Target: chromophore lyase CpcS/CpeS, from Cyanophyceae: MQIAEFVEQSLGRWRSQRSGHNLAFQHFEEVRSTIDISARSNDDAEVLKLCQLHDVEPDSIASPFHMEWEGESDWDEDESPRGNCLLVPIPNSHDPSRGLLLRSQGYAETIPSVGRYVFTEEGMFVLATEYDRAAAEERIWFATENLRFRVSTIKTSNGTGILTASFASEVRSLSG
Starting binder, a 63-residue minibinder: MSEEERKLFEKYLEEMFEYQRRNMRRLLREAGYDDEEIEEYVQLMIRDFRRIFRELLEEEERR

Predicted structure:
Amino acid sequence: MQIAEFVEQSLGRWRSQRSGHNLAFQHFEEVRSTIDISARSNDDAEVLKLCQLHDVEPDSIASPFHMEWEGESDWDEDESPRGNCLLVPIPNSHDPSRGLLLRSQGYAETIPSVGRYVFTEEGMFVLATEYDRAAAEERIWFATENLRFRVSTIKTSNGTGILTASFASEVRSLSG
Amino acid sequence: MSEEERKLFEKYLEEMFEYQRRNMRRLLREAGYDDEEIEEYVQLMIRDFRRIFRELLEEEERR
């Protein structure tokens, strides 16, 4: 699988059940959310602005997309965790199974960031993003076109190891 | 890892997998999957998550 097919398969609305773990203390918590993934055009103003910020030529863009997520609220309409991120893949011209992923928002910070992705031989999407004090890795793979799994980790870059891990199941919302 | 730590880890894993099984069954039923499909995909999920979890712990122990 390569990035264009991966993004196309990712489009839509997903229901996610995630467990987050502090690996040192072996504790977990559960988070449910809705994730909306939609395509963006290569000439979208925000896509081009993100490329310019990172000195990336727009000609190298493939399949920009936008993610929007919202935690499932309970009874009181308490404000649910929500966020969004614009993502712009830049495939490697010599190896289409890998590339860069420009992000409008990082995991722990509100500033733009750049990740490196690779597809394994089995078709798993692996994304690594490095920050000043932390590194994130994300693994995503499809069991079917409507069911995918995600594992994420955050590690300190100061060599203290893995801080948290997240395991998620994501099921596409079927429209009537 | 001490024997006590290993036992606590195994208990923690089984509790986590129980939550994942329960929630995955619910999500798949709401999405219209039948019982045979649900059991198949729940088993795939647990197998893959267990493998990856073990890999993550092995990386942590090497640090």
């Amino acid at each position: 699988m390569q990035i264009a097919e991966f993004v196309e398969q990712s489009l839509g609305r997903w229901r996610s059940q995630r467990s987050g773990h502090n690996l040192a203390f072996q504790h977990f918590e559960e988070v449910r959310s809705t994730i909306d993934i939609s395509a963006r055009s290569n000439d979208d103003a925000e896509v081009l602005k993100l490329c310019q910020l990172h000195d990336v030529e727009p000609d190298s863009i493939a399949s920009p997309f936008h993610m929007e997520w919202e935690g499932e609220s309970d009874w009181d309409e308490d404000e649910s965790p929500r966020g969004n991120c614009l993502l712009v893949p830049i495939p490697n011209s010599h190896d289409p199974s890998r590339g860069l992923l420009l992000r409008s928002q990082g995991y722990a910070e509100t500033i733009p960031s750049v990740g490196r992705y690779v597809f394994t031989e089995e078709g798993m999407f692996v994304l690594a993003t490095e920050y000043d004090r932390a590194a994130a890795e994300e693994r995503i793979w499809f069991a079917t076109e409507n069911l995918r799994f995600r594992v994420s980790t955050i590690k300190t870059s100061n060599g203290t190891g893995i801080l948290t891990a997240s395991f998620a199941s994501e099921v596409r919302s079927l429209s009537g | 890892m001490s024997e006590e730590e290993r036992k606590l880890f195994e208990k923690y894993l089984e509790e986590m997998f129980e939550y994942q099984r329960r929630n995955m069954r619910r999500l798949l039923r709401e999405a219209g999957y039948d019982d045979e499909e649900i059991e198949e995909y729940v088993q795939l999920m647990i197998r893959d998550f267990r493998r990856i979890f073990r890999e993550l712990l092995e990386e942590e122990e090497r640090r």

No protein described here was made or tested: the structures are computed models, and every statement about binding is a prediction.

## Variant 1: Q20->E/Y33->W/I52->L

This triple change is predicted to bind far worse than the starting design, which remained the reference. In the reference, the binder's Q20, on helix 1, hydrogen-bonded to the target's S19 and to the backbone of F167. Y33, in the loop between the helices, lightly touched T144, N146 and V171, while I52, on helix 2, packed against W141, V151 and F167. The variant gave no trustworthy docked model, so its new contacts cannot be read. The glutamate's added negative charge may have suited Q20's polar site poorly, but the three changes cannot be separated.

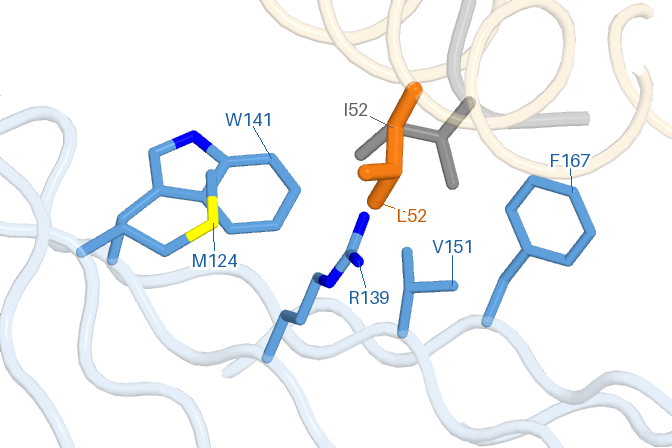
I52->L, with the old side chain in gray, the new one in orange and target residues, including W141, V151 and F167, in blue. The close-ups each come from a single predicted structure, whose polar contacts are dashed; the description keeps to bonds found in a majority of the models.

## Variant 2: Q20->F/Y41->W/F49->R

Also made on the starting design, this variant is a far poorer predicted binder, and the reference stood. Q20 had the hydrogen bonds just described. On helix 2, Y41 packed on the target's T144 and L147, and F49 sat among W141, F149, V151 and F167. Again no reliable pose emerged. Putting a charged arginine into F49's largely aromatic surroundings is a plausible cause, though phenylalanine at 20 also gave up polar chemistry and the shares of blame are unknown.

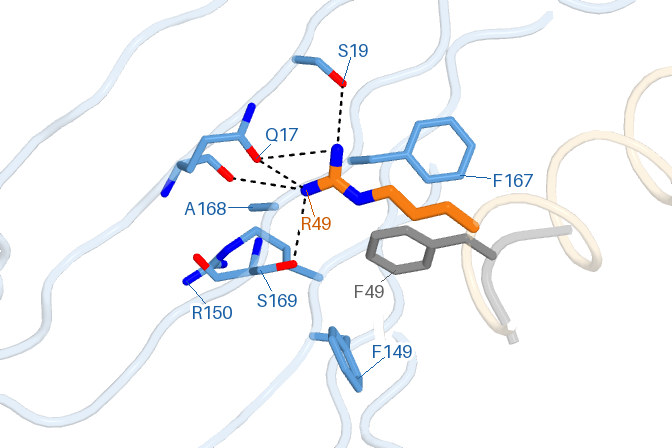
F49->R, drawn with target residues including F149, F167 and S169.

## Variant 3: L8->I

The single change L8->I is predicted to bind worse than the reference, which was kept. L8, on helix 1, only grazed the target's Q26, and isoleucine did the same. Elsewhere, the binder's M16 gained packing on F167 while Y12 lost its packing on F28. Leucine and isoleucine are equally greasy and equal in size, and these contacts do not explain the drop.

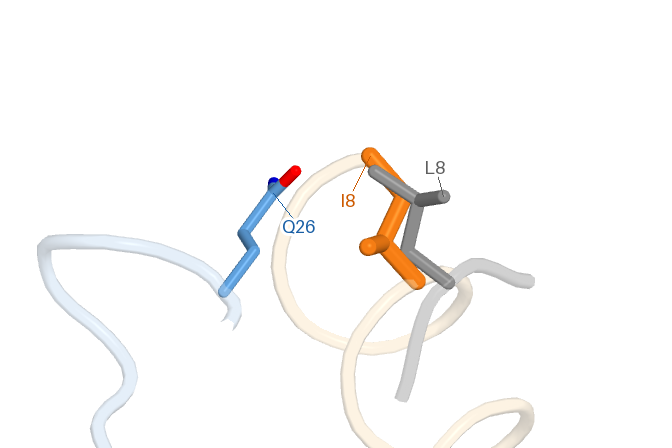
L8->I beside the target's Q26, with the old binder laid onto the new pose.

## Variant 4: F9->L

With F9->L, the design is predicted to bind worse, so the reference did not move. F9, on helix 1, had packed on the target's Q26; the leucine made only slight contact with L23. On helix 2, I52 lost its packing on F167, and the salt bridge to K155 passed from E59 to E60. F17 gained packing on F167. The smaller side chain covers less surface, which may have contributed, but the surrounding shifts leave the cause uncertain.

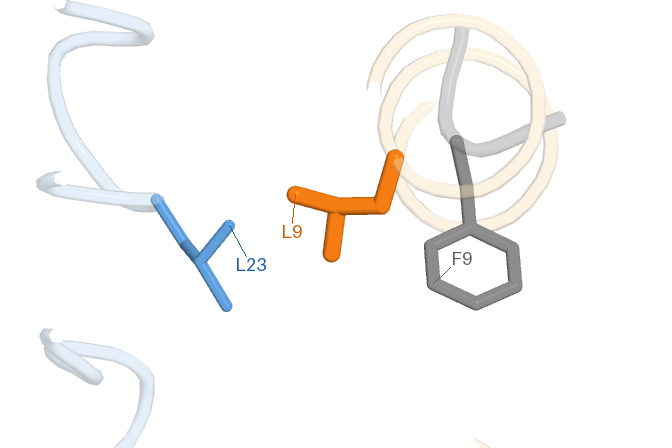
F9->L near the target's L23, with the old binder laid onto the new pose.

## Variant 5: E30->H

Replacing E30 with histidine made a poorer predicted binder than the reference, which was retained. Near the end of helix 1, E30 formed a salt bridge with the target's R15. The histidine barely reached that arginine, and added packing of M16 on F167 did not make up the difference. The likely reason is charge: glutamate is negative and pairs with arginine, whereas histidine is neutral or positive.

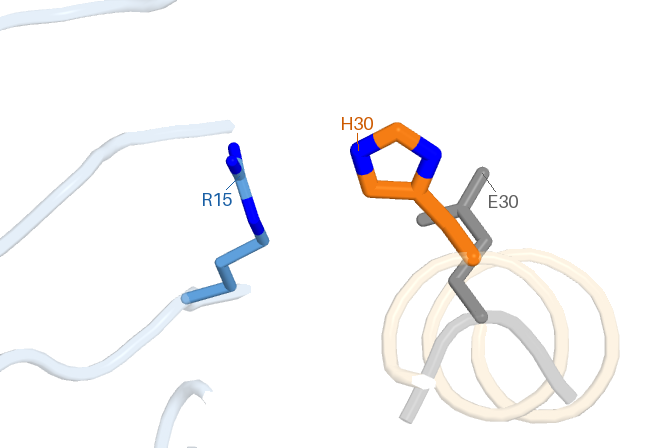
E30->H opposite the target's R15.

## Variant 6: Y33->L

Y33->L, tried alone on the starting design, is predicted to bind far worse, and the reference was unchanged. The loop tyrosine had made only light contact with the target's T144, N146 and V171, yet with leucine there the model no longer settled on a credible pose. Leucine lacks both the ring and the hydroxyl, but such slight contacts do not account for so large a loss.

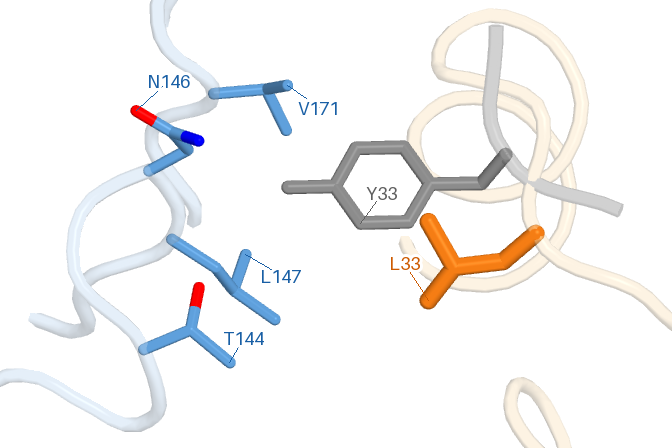
Y33->L, drawn with the target's T144, N146, L147 and V171.

## Variant 7: I52->V

I52->V is predicted to bind better than the starting design and became the new reference. On helix 2, isoleucine had packed on the target's W141, V151 and F167. Valine kept the first two, gave up F167 and added R139. Other binder residues gained contacts: M1 with I162, F9 with A165, and L13 with F167. E59 lost its salt bridge with K155. Valine is slightly smaller and still greasy, so it may simply fit this pocket better.

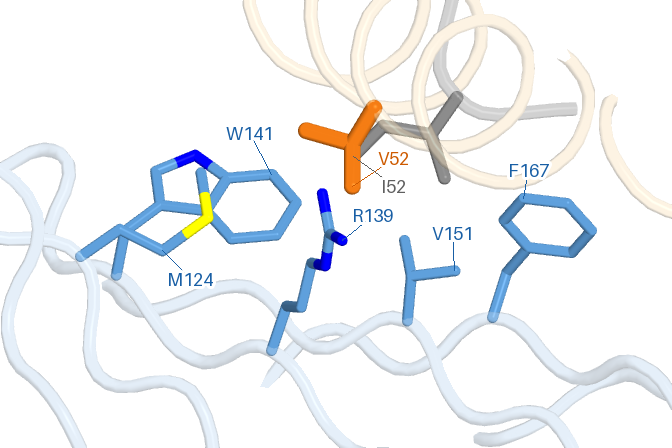
I52->V among target residues including R139, W141, V151 and F167.

## Variant 8: M16->I/Y19->T/M24->L

Built on the V52 design, this triple change is a better predicted binder and became the reference in turn. All three positions lie on helix 1. M16 had packed on the target's S19, G20, H21, F28 and F167, with its backbone hydrogen-bonded to S19; I16 kept G20, F28 and F167. Y19 had packed on S19 and E30, and T19 packed on F28 and E30. M24's packing on L147, F149, S169 and V171 became light contact from L24. Meanwhile Q20 gained packing on F167, N23 gained a hydrogen bond to Q17, and E55 lost its salt bridge with R139. Smaller side chains may suit this face, but the gain belongs to the set, not to any one change.

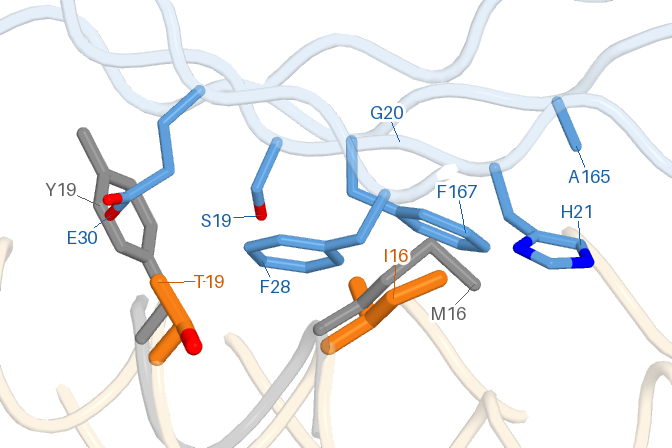
M16->I and Y19->T, drawn with target residues including S19, F28, E30 and F167.

## Variant 9: E15->H

E15->H is predicted to bind about as well as the reference, which was kept. On helix 1, E15 barely met the target's F28, while the histidine packed against it. An aromatic ring suits another ring, but the extra contact brought no predicted benefit, perhaps because this position matters little.

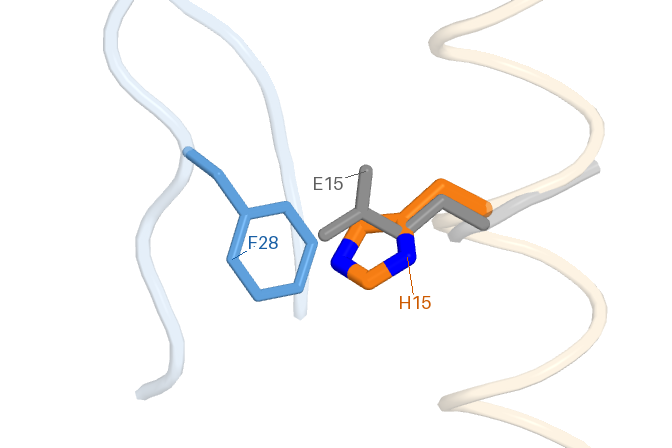
E15->H beside the target's F28.

## Variant 10: E15->H/N23->R/Y41->F

This combination came out level with the reference, with no predicted change in binding, and was not carried forward. H15 again packed on the target's F28. N23, on helix 1, had hydrogen-bonded to Q17 and E30; R23 packed on Q17 and formed a salt bridge with E30, but lay near the like-charged R32. On helix 2, F41 kept Y41's packing on T144 and L147. The attraction to E30 and the repulsion from R32 may have roughly offset each other.

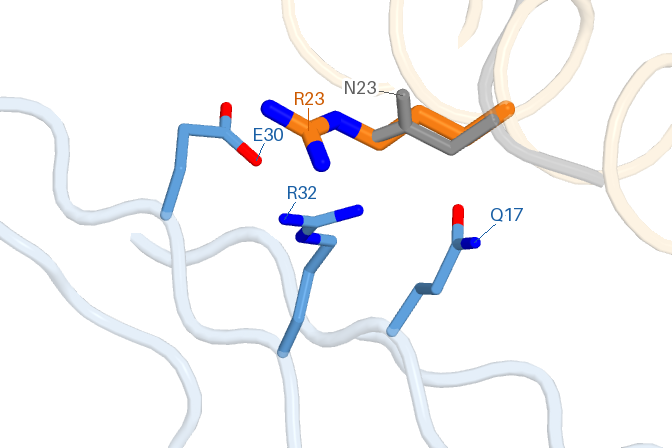
N23->R, drawn with the target's Q17, E30 and R32.

## Variant 11: R22->M/L28->F/F53->W

Against the reference, this variant is predicted to bind far worse, so nothing was adopted. On helix 1, R22 had touched the target's E30 lightly, and M22 held no lasting contact. F28 kept L28's packing on V171 and added L147. On helix 2, W53 kept F53's packing on A165 and F167 and added I162. N23 lost its hydrogen bond to Q17. More packing did not bring stronger predicted binding; the two larger side chains may be too bulky, but the trial cannot say which change did the harm.

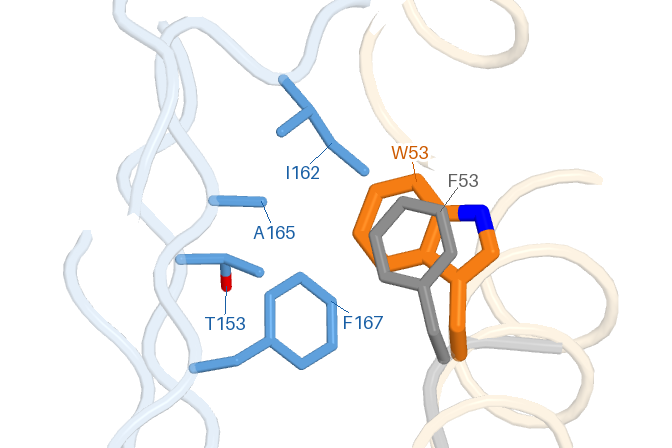
F53->W, drawn with the target's T153, I162, A165 and F167.

## Variant 12: N23->R

Made alone, N23->R is predicted to bind about the same as the reference, which stayed in place. The asparagine's hydrogen bonds to the target's Q17 and E30 gave way to packing on both and a salt bridge with E30, again with R32 close by. As before, gain and cost in charge may have nearly cancelled.

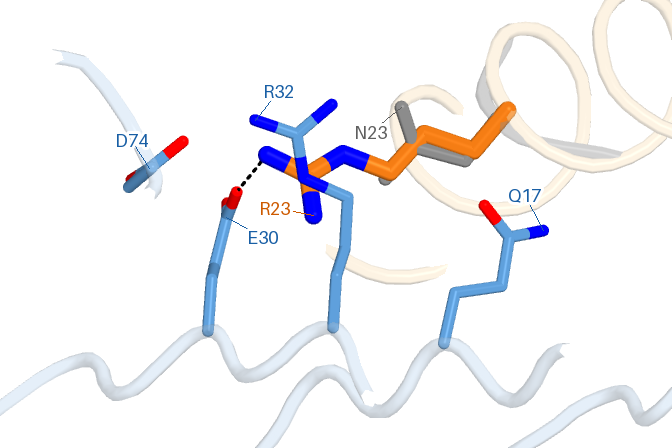
N23->R, drawn with the target's Q17, E30, R32 and D74.

## Variant 13: Y41->F

Y41->F left predicted binding essentially unchanged, and the reference kept its tyrosine. Both side chains packed on the target's T144 and L147. The change removes only a hydroxyl, and no hydrogen bond from that group had been seen, so the aromatic ring probably does most of the work here.

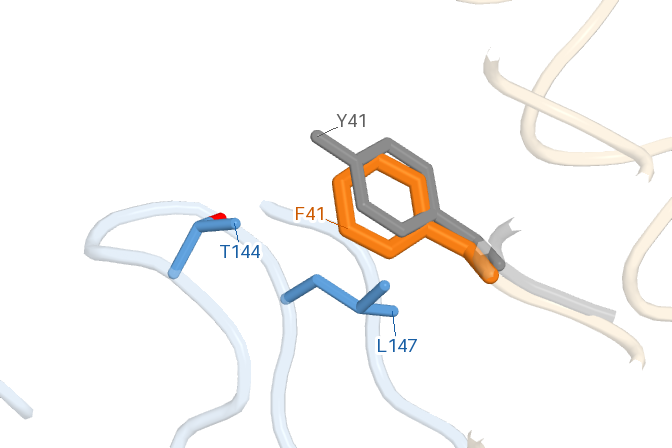
Y41->F against the target's T144 and L147.

## Variant 14: T19->R

With T19->R, the design is predicted to bind on a par with the reference, which was not replaced. Threonine had packed on the target's F28 and E30; arginine formed a salt bridge with E30 instead. Nearby, Y12 gained packing on F28 and Q20 gained contacts with S19. Opposite charges suit each other, but the new pairing may only have made up for the lost packing.

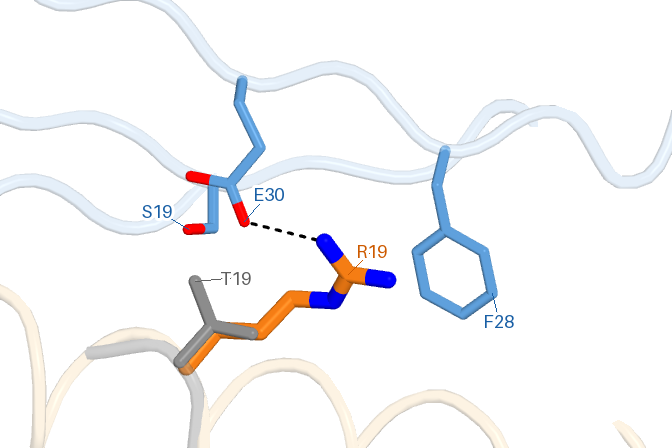
T19->R, drawn with the target's S19, F28 and E30.

## Variant 15: I16->L/Y41->T/D48->F

This triple change is a far poorer predicted binder than the reference, which stood. L16 kept packing on the target's F28 and F167 but exchanged G20 for S19. T41 kept L147 and lost T144. On helix 2, D48 had hydrogen-bonded to W141; F48 packed on M124, W141 and F149 without that bond. N23 also lost its hydrogen bonds to Q17 and E30. Losing polar contacts may have outweighed the added greasy ones, though no single change can be blamed.

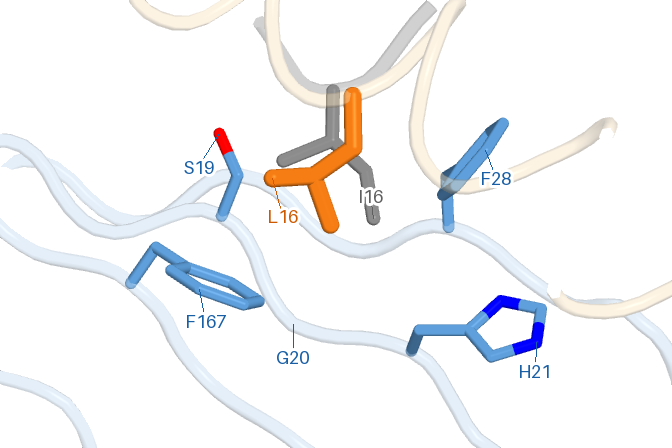
I16->L, drawn with target residues including S19, G20, F28 and F167.

## Variant 16: F9->S

F9->S is predicted to bind about as well as the reference, and F9 was kept. The phenylalanine had packed on the target's H21, L23 and A165; the much smaller serine barely touched the first two. I16 gained packing on H21, which may have helped to compensate.

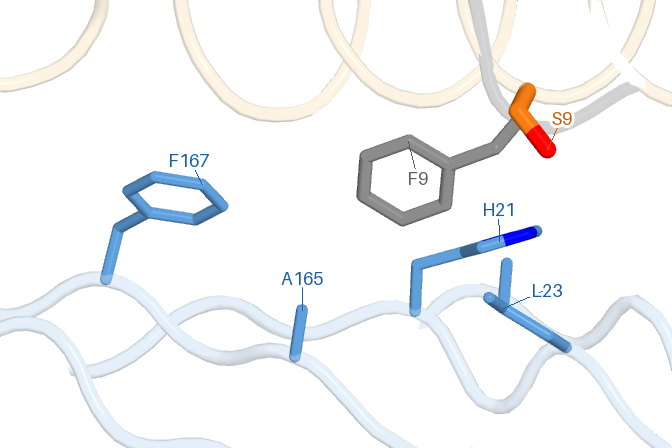
F9->S, drawn with the target's H21, L23, A165 and F167.

## Variant 17: E15->L

E15->L matched the reference in predicted binding and was not adopted. Glutamate had only brushed the target's F28, and leucine held no steady contact. With so little contact to lose, a flat result is unsurprising.

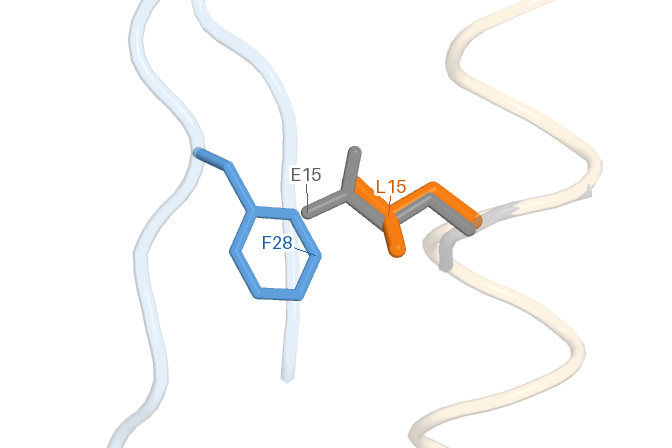
E15->L near the target's F28.

## The best design and what this target wants

The best design overall is the reference set by variant 8, which carries M16->I, Y19->T, M24->L and I52->V and is predicted to bind far better than the starting design: MSEEERKLFEKYLEEIFETQRRNLRRLLREAGYDDEEIEEYVQLMIRDFRRVFRELLEEEERR

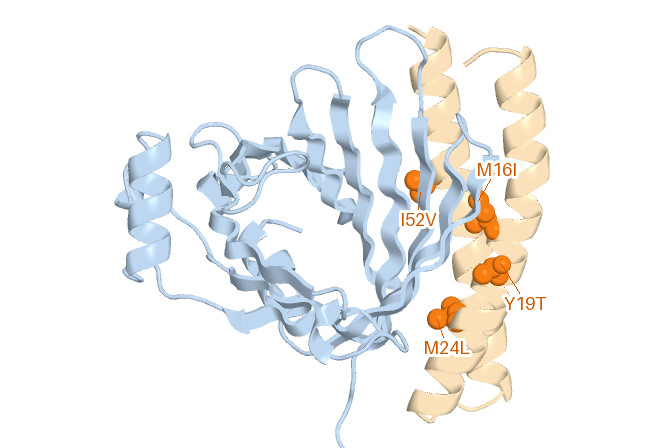
The whole final complex, with the target in pale blue, the binder in pale orange and the side chains that differ from the start as orange spheres.

The predictions favor a greasy helix 2 face against the target's W141, F149, V151 and F167. Position 52 wants a compact, branched side chain: valine was preferred to isoleucine, while leucine failed only in company. F49 belongs to the same patch, and a charge there looks risky, though arginine was never tried alone. At 41, an aromatic ring is enough, with or without its hydroxyl.

On helix 1, isoleucine at 16, threonine at 19 and leucine at 24 are favored as a set. Position 19 also tolerates arginine. Q20 is best left polar and uncharged, since both replacements appeared in failed combinations, though neither was isolated.

Charge should complement the target. A negative side chain at 30 suits R15, and the acids at 59 and 60 sit opposite R139 and K155 in the final model. D48 pairs with W141 and is worth keeping, with the caution that its replacement was tested only alongside others.

Y33 should stay, even though its contacts do not show why. Positions 15 and 23 are forgiving. Position 9 is less clear: leucine hurt in the starting design, yet serine was neutral in the later one. Above all, extra contacts alone are a poor guide, and bulky additions at 28 and 53 are best avoided together.